Mutational analysis of a nanobody designed against a Bacillales spore coat protein

The target is a spore coat protein from Bacillales, possibly a single domain of it.

Target sequence: MMEPISTKELDYVTDSMSNEDLIIKQCAVLAASTQQNATHSLCMDIINVHNHHYNTLMQTLHQHVPMAPTQNYN

Starting nanobody, numbered sequentially rather than by an antibody scheme: QVQLVESGGGVVQPGRSLRLSCAASGFIRRILVMGWYRQAPGKQRELVARILSESGVTNYADSVKGRFTISRDNSKNTMYLQMNSLKPEDTAVYYCAAMAIGGSGPVKDYWGQGTQVTVSS

Modelled complex:
């Protein structure tokens, strides 16, 4: 059974997704700019971890959207 | 699996212009960064220009600032490099590169096969 998401919980999830996305973007810039292989590898690992977090947060939002056929579309 | 295909290379005289194109295709979930690199014979590959895919923020190597412009078509997965006022020192193989998340896999660097640019009289 899905529980209702409050306005405050929605704001937290949305803010968390924005923070994850910012980390991904900043690490991508560093990874693209560095000539040190170790720094590049660390940035790529960080990006992958935070991409996973972002997707998990997105899935949480989708779980609170009704899936009945009349909820379709747009 | 992201694939990059460059086009637009060739032989031109000093002072002329070329426009390179890079088309990205395949299972692309997200492109984070795209860029152009070049490698002249006997030299290390160097960054020429890069663009952050979503914000459009650009960076250039000092040697090409004011002469080269990188851009991206937001409606397509295509990147361009406008190369003006070409010099013999710009002669190199130019590679398109992308940092991208393809399908369900991890983020990776993807490279094209390269296109030759030759500036000589």
């Amino acid at each position: 059974m899905m529980e209702p998401i409050s306005t405050k919980e929605l704001d937290y999830v949305t803010d968390s997704m924005s923070n994850e996305d910012l980390i991904i973007k900043q690490c991508a810039v560093l990874a693209a700019s560095t000539q040190q292989n170790a720094t590049h590898s660390l940035c790529m690992d960080i990006i992958n971890v935070h991409n996973h977090h972002y997707n998990t947060l997105m899935q949480t939002l989708h779980q609170h959207v009704p899936m009945a056929p009349t909820q379709n579309y747009n | 699996q992201v694939q990059l295909v460059e086009s637009g290379g060739g032989v031109v005289q000093p002072g002329r212009s070329l426009r390179l194109s890079c088309a990205a295709s395949g299972f692309i979930r997200r492109i984070l960064v795209m860029g152009w690199y070049r490698q002249a014979p006997g030299k290390q590959r160097e960054l020429v220009a890069r663009i952050l895919s979503e914000s459009g923020v650009t960076n250039y190597a000092d040697s090409v600032k004011g002469r080269f412009t990188i851009s991206r078509d937001n409606s397509k997965n295509t990147m361009y490099l406008q190369m003006n006022s070409l010099k013999p020192e710009d002669t190199a193989v130019y590679y398109c590169a992308a940092m991208a998340i393809g399908g369900s896999g991890p983020v990776k660097d993807y490279w094209g096969q390269g296109t030759q640019v030759t500036v000589s009289s």

All structures are computed, and whether a mutation strengthens, weakens or maintains binding is likewise predicted rather than measured.

Trial 1 makes R30K in the nanobody's CDR1, giving a poorer predicted binder. R30 forms a salt bridge with target D21, although it lies near the like-charged target K25. The lysine variant cannot be placed reliably. Since the charge is conserved, arginine's reach or its broad guanidinium group may matter. The starting design remains the template.

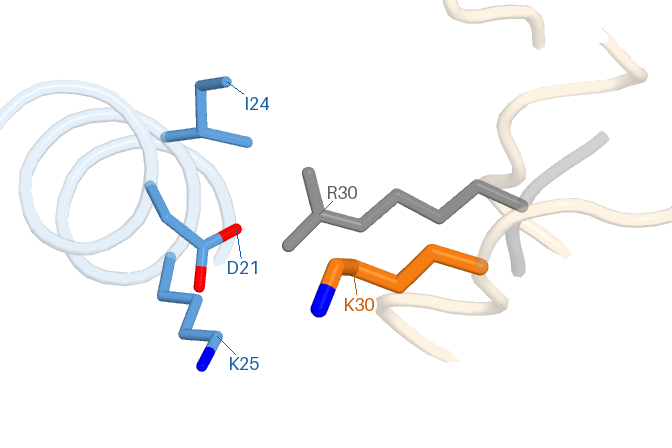
R30K beside target D21, I24 and K25, with the old side chain gray, the new one orange and target residues blue. Throughout, dashed lines are the polar contacts of just the one model drawn; some don't hold up in repeat predictions, and the text doesn't count them.

Trial 2 combines R50F in CDR2 with S104T in CDR3, and the modelled interface improves. Position 50 trades a hydrogen bond to target S33 for ring packing against target A32 and S33, while binder Y37 gains a hydrogen bond to the A32 backbone. Residue 104 has no stable contact in either form, but neither mutation is tested alone. Both enter the template.

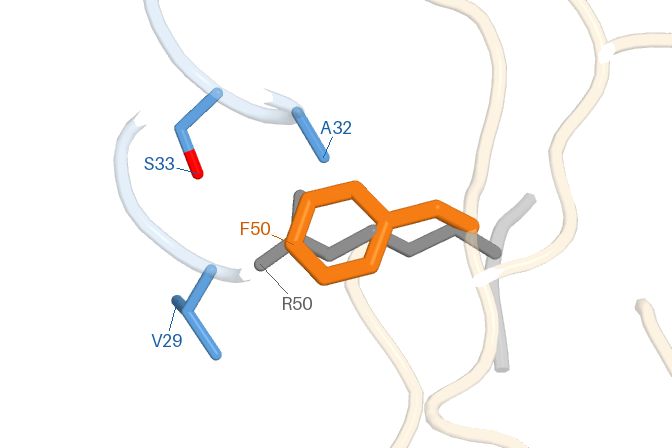
R50F with target V29, A32 and S33.

With R30K and L32I, both in CDR1, trial 3 is expected to be a much weaker binder. In the template, R30 pairs with target D21 and L32 rests against target I24 and A28. No dependable binding mode emerges for the variant, so the loss cannot be traced to a particular contact.

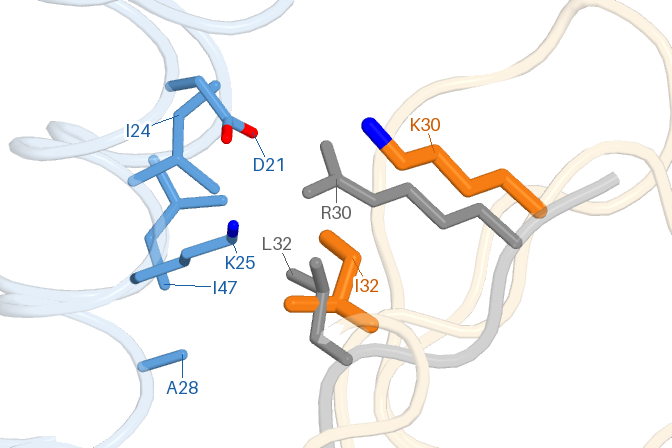
L32I and R30K near target D21, I24, K25, A28 and I47.

In trial 4, L32T alone makes the modelled interface deteriorate sharply. The variant's placement is uncertain, but threonine is shorter and more polar than leucine, and probably covers the nonpolar surface of target I24 and A28 less well.

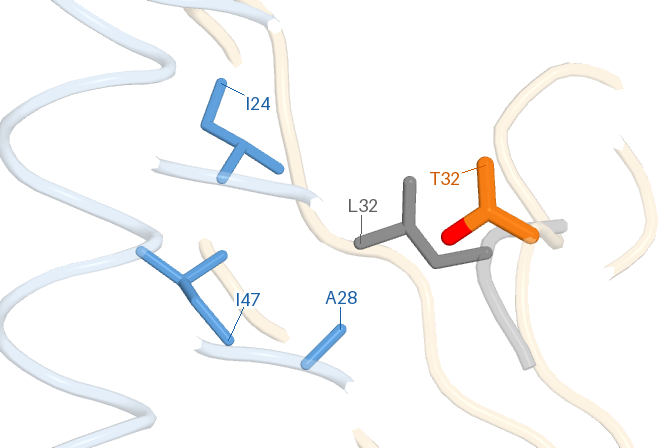
L32T, overlaid on the template's pose, with target I24, A28 and I47.

Trial 5 introduces V33W in CDR1 and yields a poorer predicted binder. Valine touches target A28, whereas tryptophan packs against both A28 and A32 and donates a hydrogen bond to the A28 backbone. Binder M99 gains target I47, while binder D109 loses target M44. The added contacts do not explain the decline, though the large ring may disturb how neighboring residues sit.

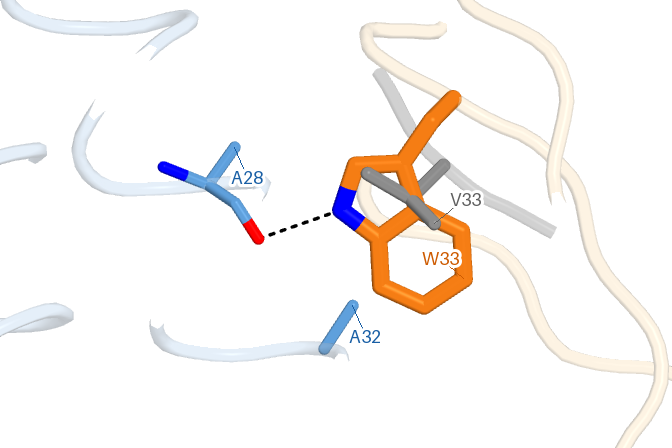
V33W facing target A28 and A32.

L32V, in trial 6, gives a far poorer predicted binder. Leucine's packing against target I24 and A28 gives way to an ill-defined complex. Valine is nonpolar but shorter and branched nearer the backbone, suggesting that this position depends on length and shape as well as hydrophobicity.

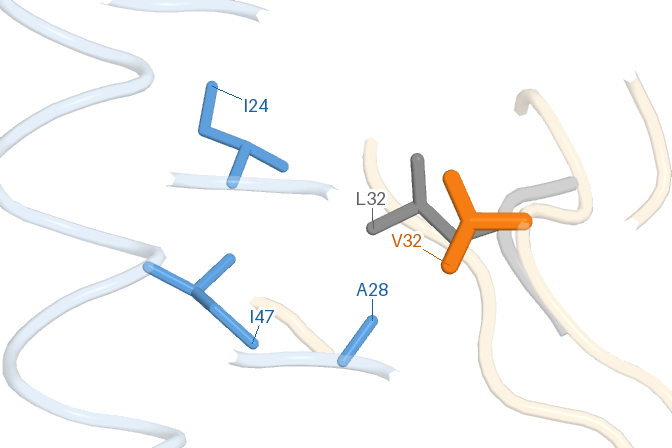
L32V with target I24, A28 and I47.

Trial 7 tests V33F, and the modelled interface deteriorates markedly. The variant has no reliable orientation on the target. Taken with V33W, this suggests that the space opposite target A28 suits a compact side chain better than an aromatic ring.

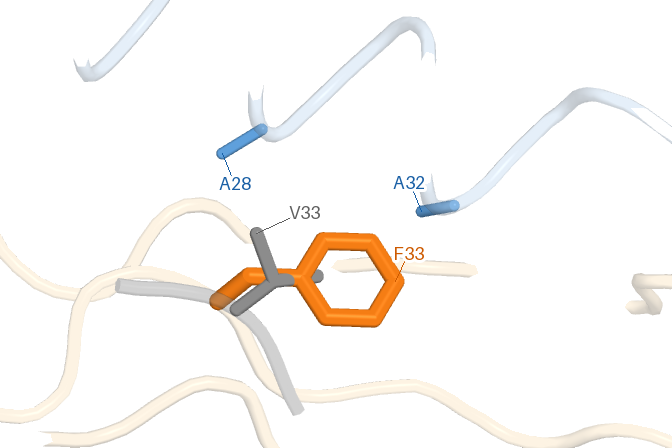
V33F beside target A28 and A32.

Trial 8 pairs E54D with S55G in CDR2, leaving predicted binding essentially unchanged. The shorter aspartate keeps the salt bridge to target K25 and no longer lies close to the like-charged target D21. Residue 55 makes no lasting contact before or after. Either acid appears able to serve K25, and the template is retained.

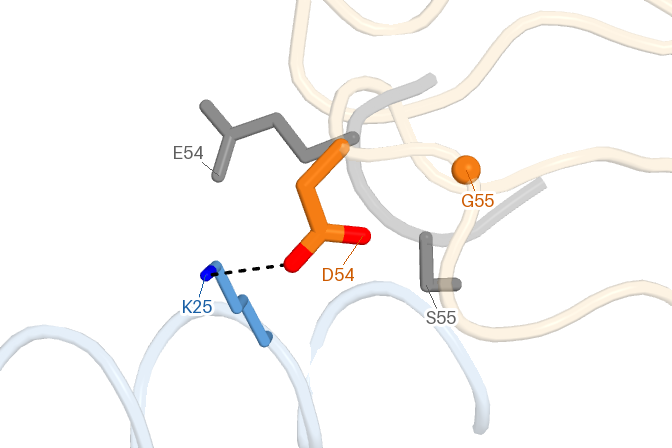
E54D and S55G with target K25.

Trial 9 combines the reversion F50R with K108Q in CDR3, and the modelled interface is about as good as before. Arginine packs against target A32 and hydrogen-bonds to its backbone, while binder Y37 loses its bond there, so the changes may offset each other. Residue 108 only grazes target M44 in either form. Neither mutation is kept, but the result cautions against crediting phenylalanine alone for trial 2.

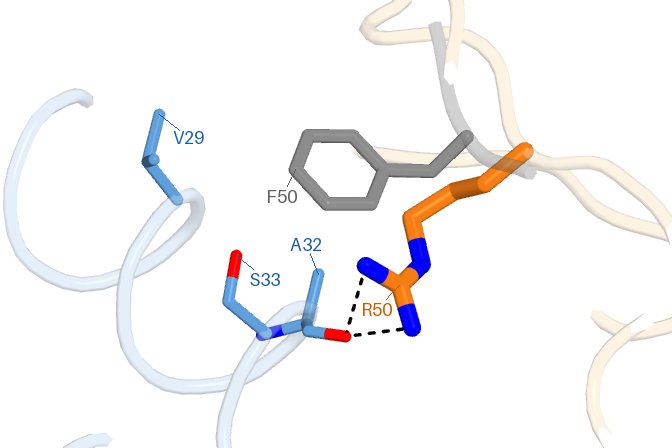
F50R near target V29, A32 and S33.

The CDR3 mutation P106Y, in trial 10, produces a better predicted binder. Proline scarcely reaches target N48, whereas tyrosine packs against it. Binder M99 also gains target A32, and binder V107 exchanges target N51 for M44, which binder D109 releases. The broad ring plausibly covers N48 better, and removing proline may also free the loop's backbone. This variant becomes the template.

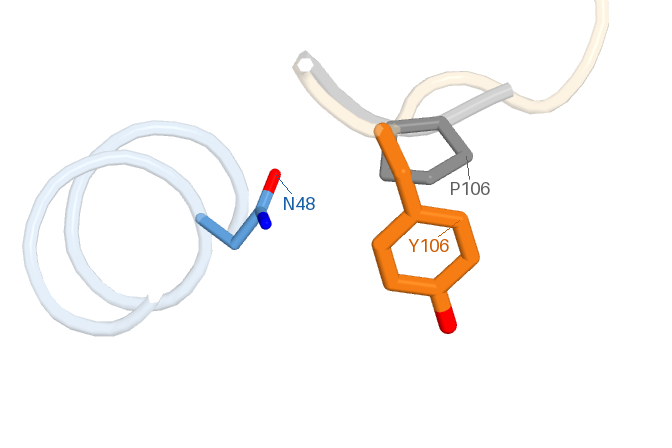
P106Y beside target N48.

Trial 11 makes V57T in CDR2 with Y106E and V107L in CDR3, and is expected to be a weaker binder. Glutamate retains little of tyrosine's contact with target N48. Leucine keeps the packing against target M44 and I47 and the backbone hydrogen bond to N48, but no longer packs against N48 itself. Residue 57 has no consistent contact either way. Reduced coverage of N48 is a plausible cause.

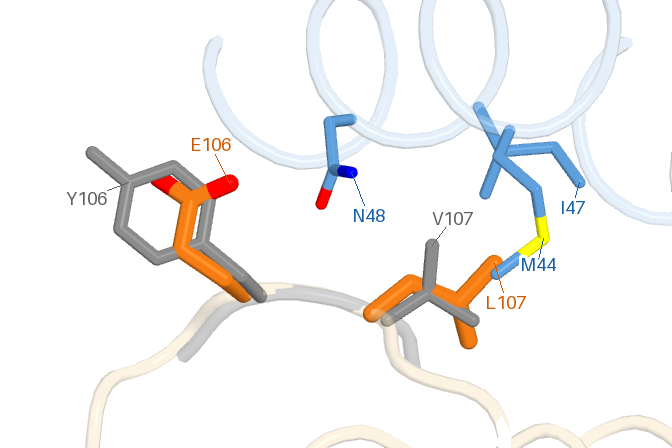
V107L and Y106E with target M44, I47 and N48.

When trial 12 combines L32W with I101Y and D109L in CDR3, the modelled interface deteriorates greatly. L32 in this template contacts target I24, A28 and I47, of which tryptophan keeps only I24. The leucine side chain at 109 cannot reproduce aspartate's hydrogen bond to target H40, and Y101 merely brushes target N51 and N55. Binder M99 also loses target A31 and A32. Any of these losses could contribute.

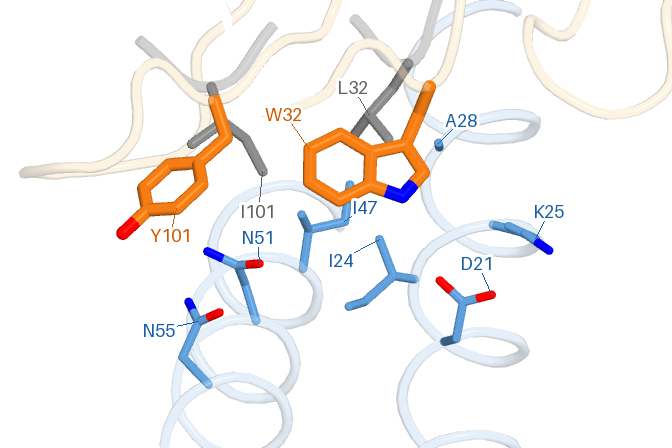
L32W and I101Y with target residues including I24, A28, I47, N51 and N55.

Trial 13, carrying Y106A and K108Y, is a much poorer predicted binder. Alanine removes the ring that lies against target N48, while tyrosine adds bulk where lysine only skims target M44. The complex is too uncertain to show which change matters more.

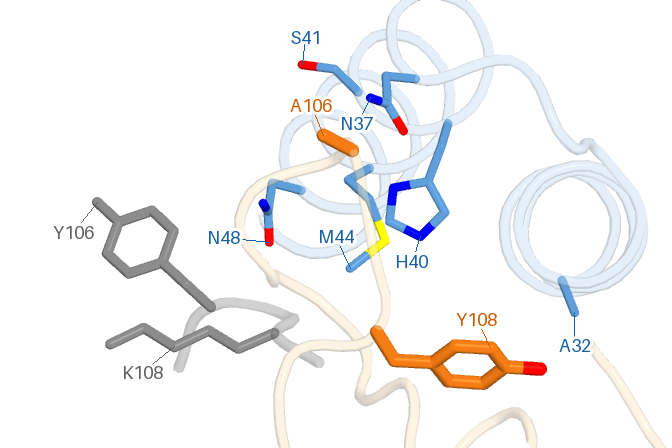
Y106A and K108Y, overlaid on the template's pose, with target residues including H40, M44 and N48.

Trial 14 brings together F50R and the CDR3 mutations M99L and V107A, and a weaker binder is expected. Arginine makes only glancing contact with target V29 and S33, in place of phenylalanine's packing against A32 and S33. L99 keeps target A28 and M44 and adds I47, but gives up A31 and A32. A107 preserves only the backbone hydrogen bond to target N48. Thinner packing, particularly around A32, may be responsible.

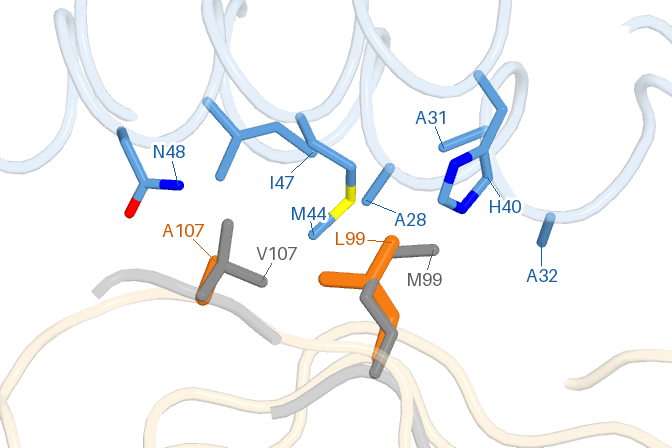
M99L and V107A with target A28, A31, A32, H40, M44, I47 and N48.

In trial 15, V107S causes the modelled interface to deteriorate severely. Valine lies against target M44, I47 and N48, while the serine variant cannot be positioned with confidence. A polar hydroxyl is probably ill suited to the nonpolar side chains of M44 and I47.

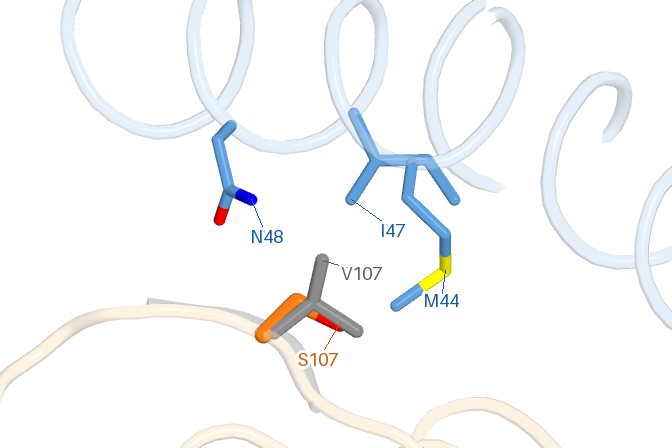
V107S near target M44, I47 and N48.

Trial 16 alters each CDR with L32M, E54N and G105E, giving a far poorer predicted binder. Methionine reshapes the side chain facing target I24, A28 and I47, and asparagine removes the charge that pairs with target K25. Glutamate adds size and charge where glycine passes close to target N48 and N51. Without a trustworthy model of the complex, these remain possible causes only.

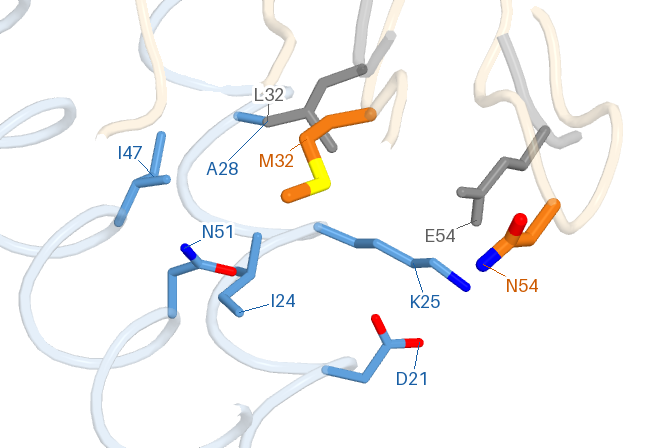
L32M and E54N with target D21, I24, K25, A28, I47 and N51.

The combination of V33N, F50R and V107A in trial 17 is expected to be a much weaker binder. Polar N33 hardly meets target A28, where valine packs, and A107 retains its backbone bond to target N48 without valine's packing. R50 still contacts target A32, but binder M99 no longer does. The likely cost is nonpolar contact lost at several sites with nothing to replace it.

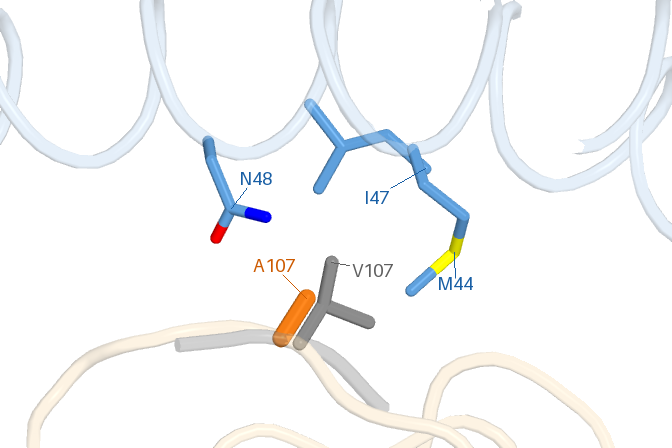
V107A beside target M44, I47 and N48.

Trial 18 combines F50R and V107A with L52A in CDR2, and the modelled interface improves. In place of phenylalanine's packing alone, R50 both rests against target A32 and hydrogen-bonds to the backbone of target A31, A32 and T34. A52 keeps leucine's contact with target V29, and A107 again keeps only its backbone bond to target N48. Binder V57, N59 and M99 gain packing against target V29, S33 and H40, respectively. Binder L32 leaves target I24 and A28, and binder R30 is no longer near target K25.

Because F50R and V107A also occur in trials 14 and 17, the smaller residue at 52 may be what lets CDR2 settle closer and arginine reach the carbonyls at the helix end. L52A is not tested alone, however. All three mutations pass into the template.

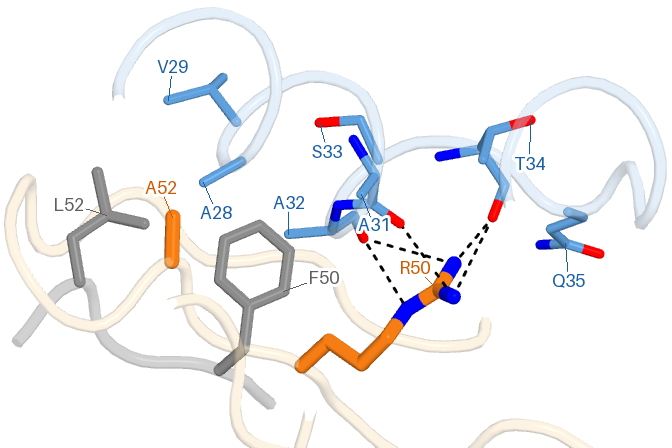
F50R and L52A with target residues including V29, A31, A32, S33 and T34.

Trial 19 applies R30S, R50T and G105L, and the result is a far poorer predicted binder. Serine loses the salt bridge to target D21. Threonine still touches target A32 but lacks arginine's bonds to the target backbone, while L105 keeps glycine's backbone hydrogen bond to target N51. The nanobody shifts, with its A52 and V57 leaving target V29 and its L32 returning from target I47 to I24 and A28. The arginines probably help anchor the template's orientation, and the mutations are not kept.

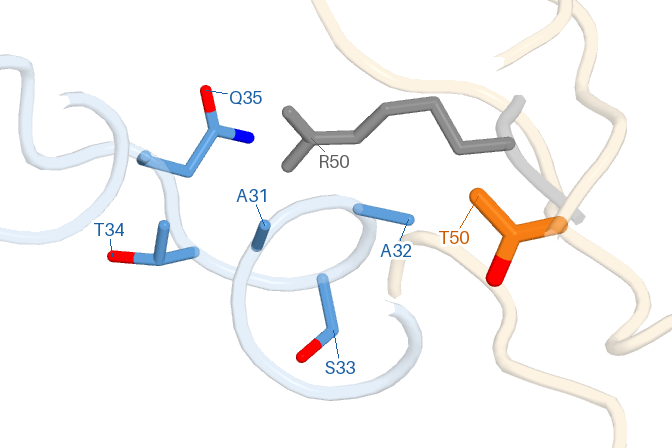
R50T with target A31, A32, S33, T34 and Q35.

The best design is that of trial 18, which differs from the start by L52A, S104T, P106Y and V107A, with R50 restored. It is expected to be a much stronger binder than the starting nanobody, although its interface is predicted with only moderate confidence.

Final sequence: QVQLVESGGGVVQPGRSLRLSCAASGFIRRILVMGWYRQAPGKQRELVARIASESGVTNYADSVKGRFTISRDNSKNTMYLQMNSLKPEDTAVYYCAAMAIGGTGYAKDYWGQGTQVTVSS

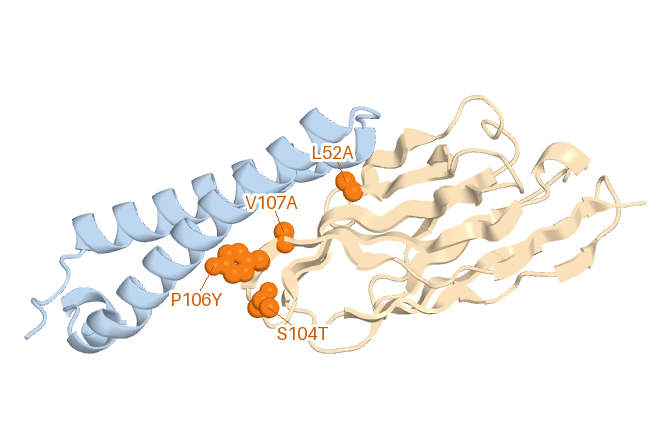
The final complex, with the target pale blue, the nanobody pale orange and side chains that differ from the start as orange spheres.

The predictions favor a binder that covers this target's helices with closely fitted nonpolar residues and secures them with polar anchors. Those anchors are arginine at 30 for target D21, arginine at 50 for the backbone of target A31, A32 and T34, N59 for the backbone of target S33, and aspartate at 109 for target H40. The CDR3 backbone at 105 and 107 adds hydrogen bonds to target N51 and N48. For packing, the models favor leucine at 32 against target I47, valine at 33 against target A28 and A32, A52 and V57 against target V29, M99 against target H40 and M44, and I101 against target N51. Tyrosine is preferred to proline at 106, while the advantage of R50, A52 and A107 appears only as a set.

The predictions disfavor lysine at binder position 30, shorter side chains at 32, aromatic rings at 33 and serine at 107. Removing the acids at 54 and 109 may also be costly, although that evidence comes only from combined mutations.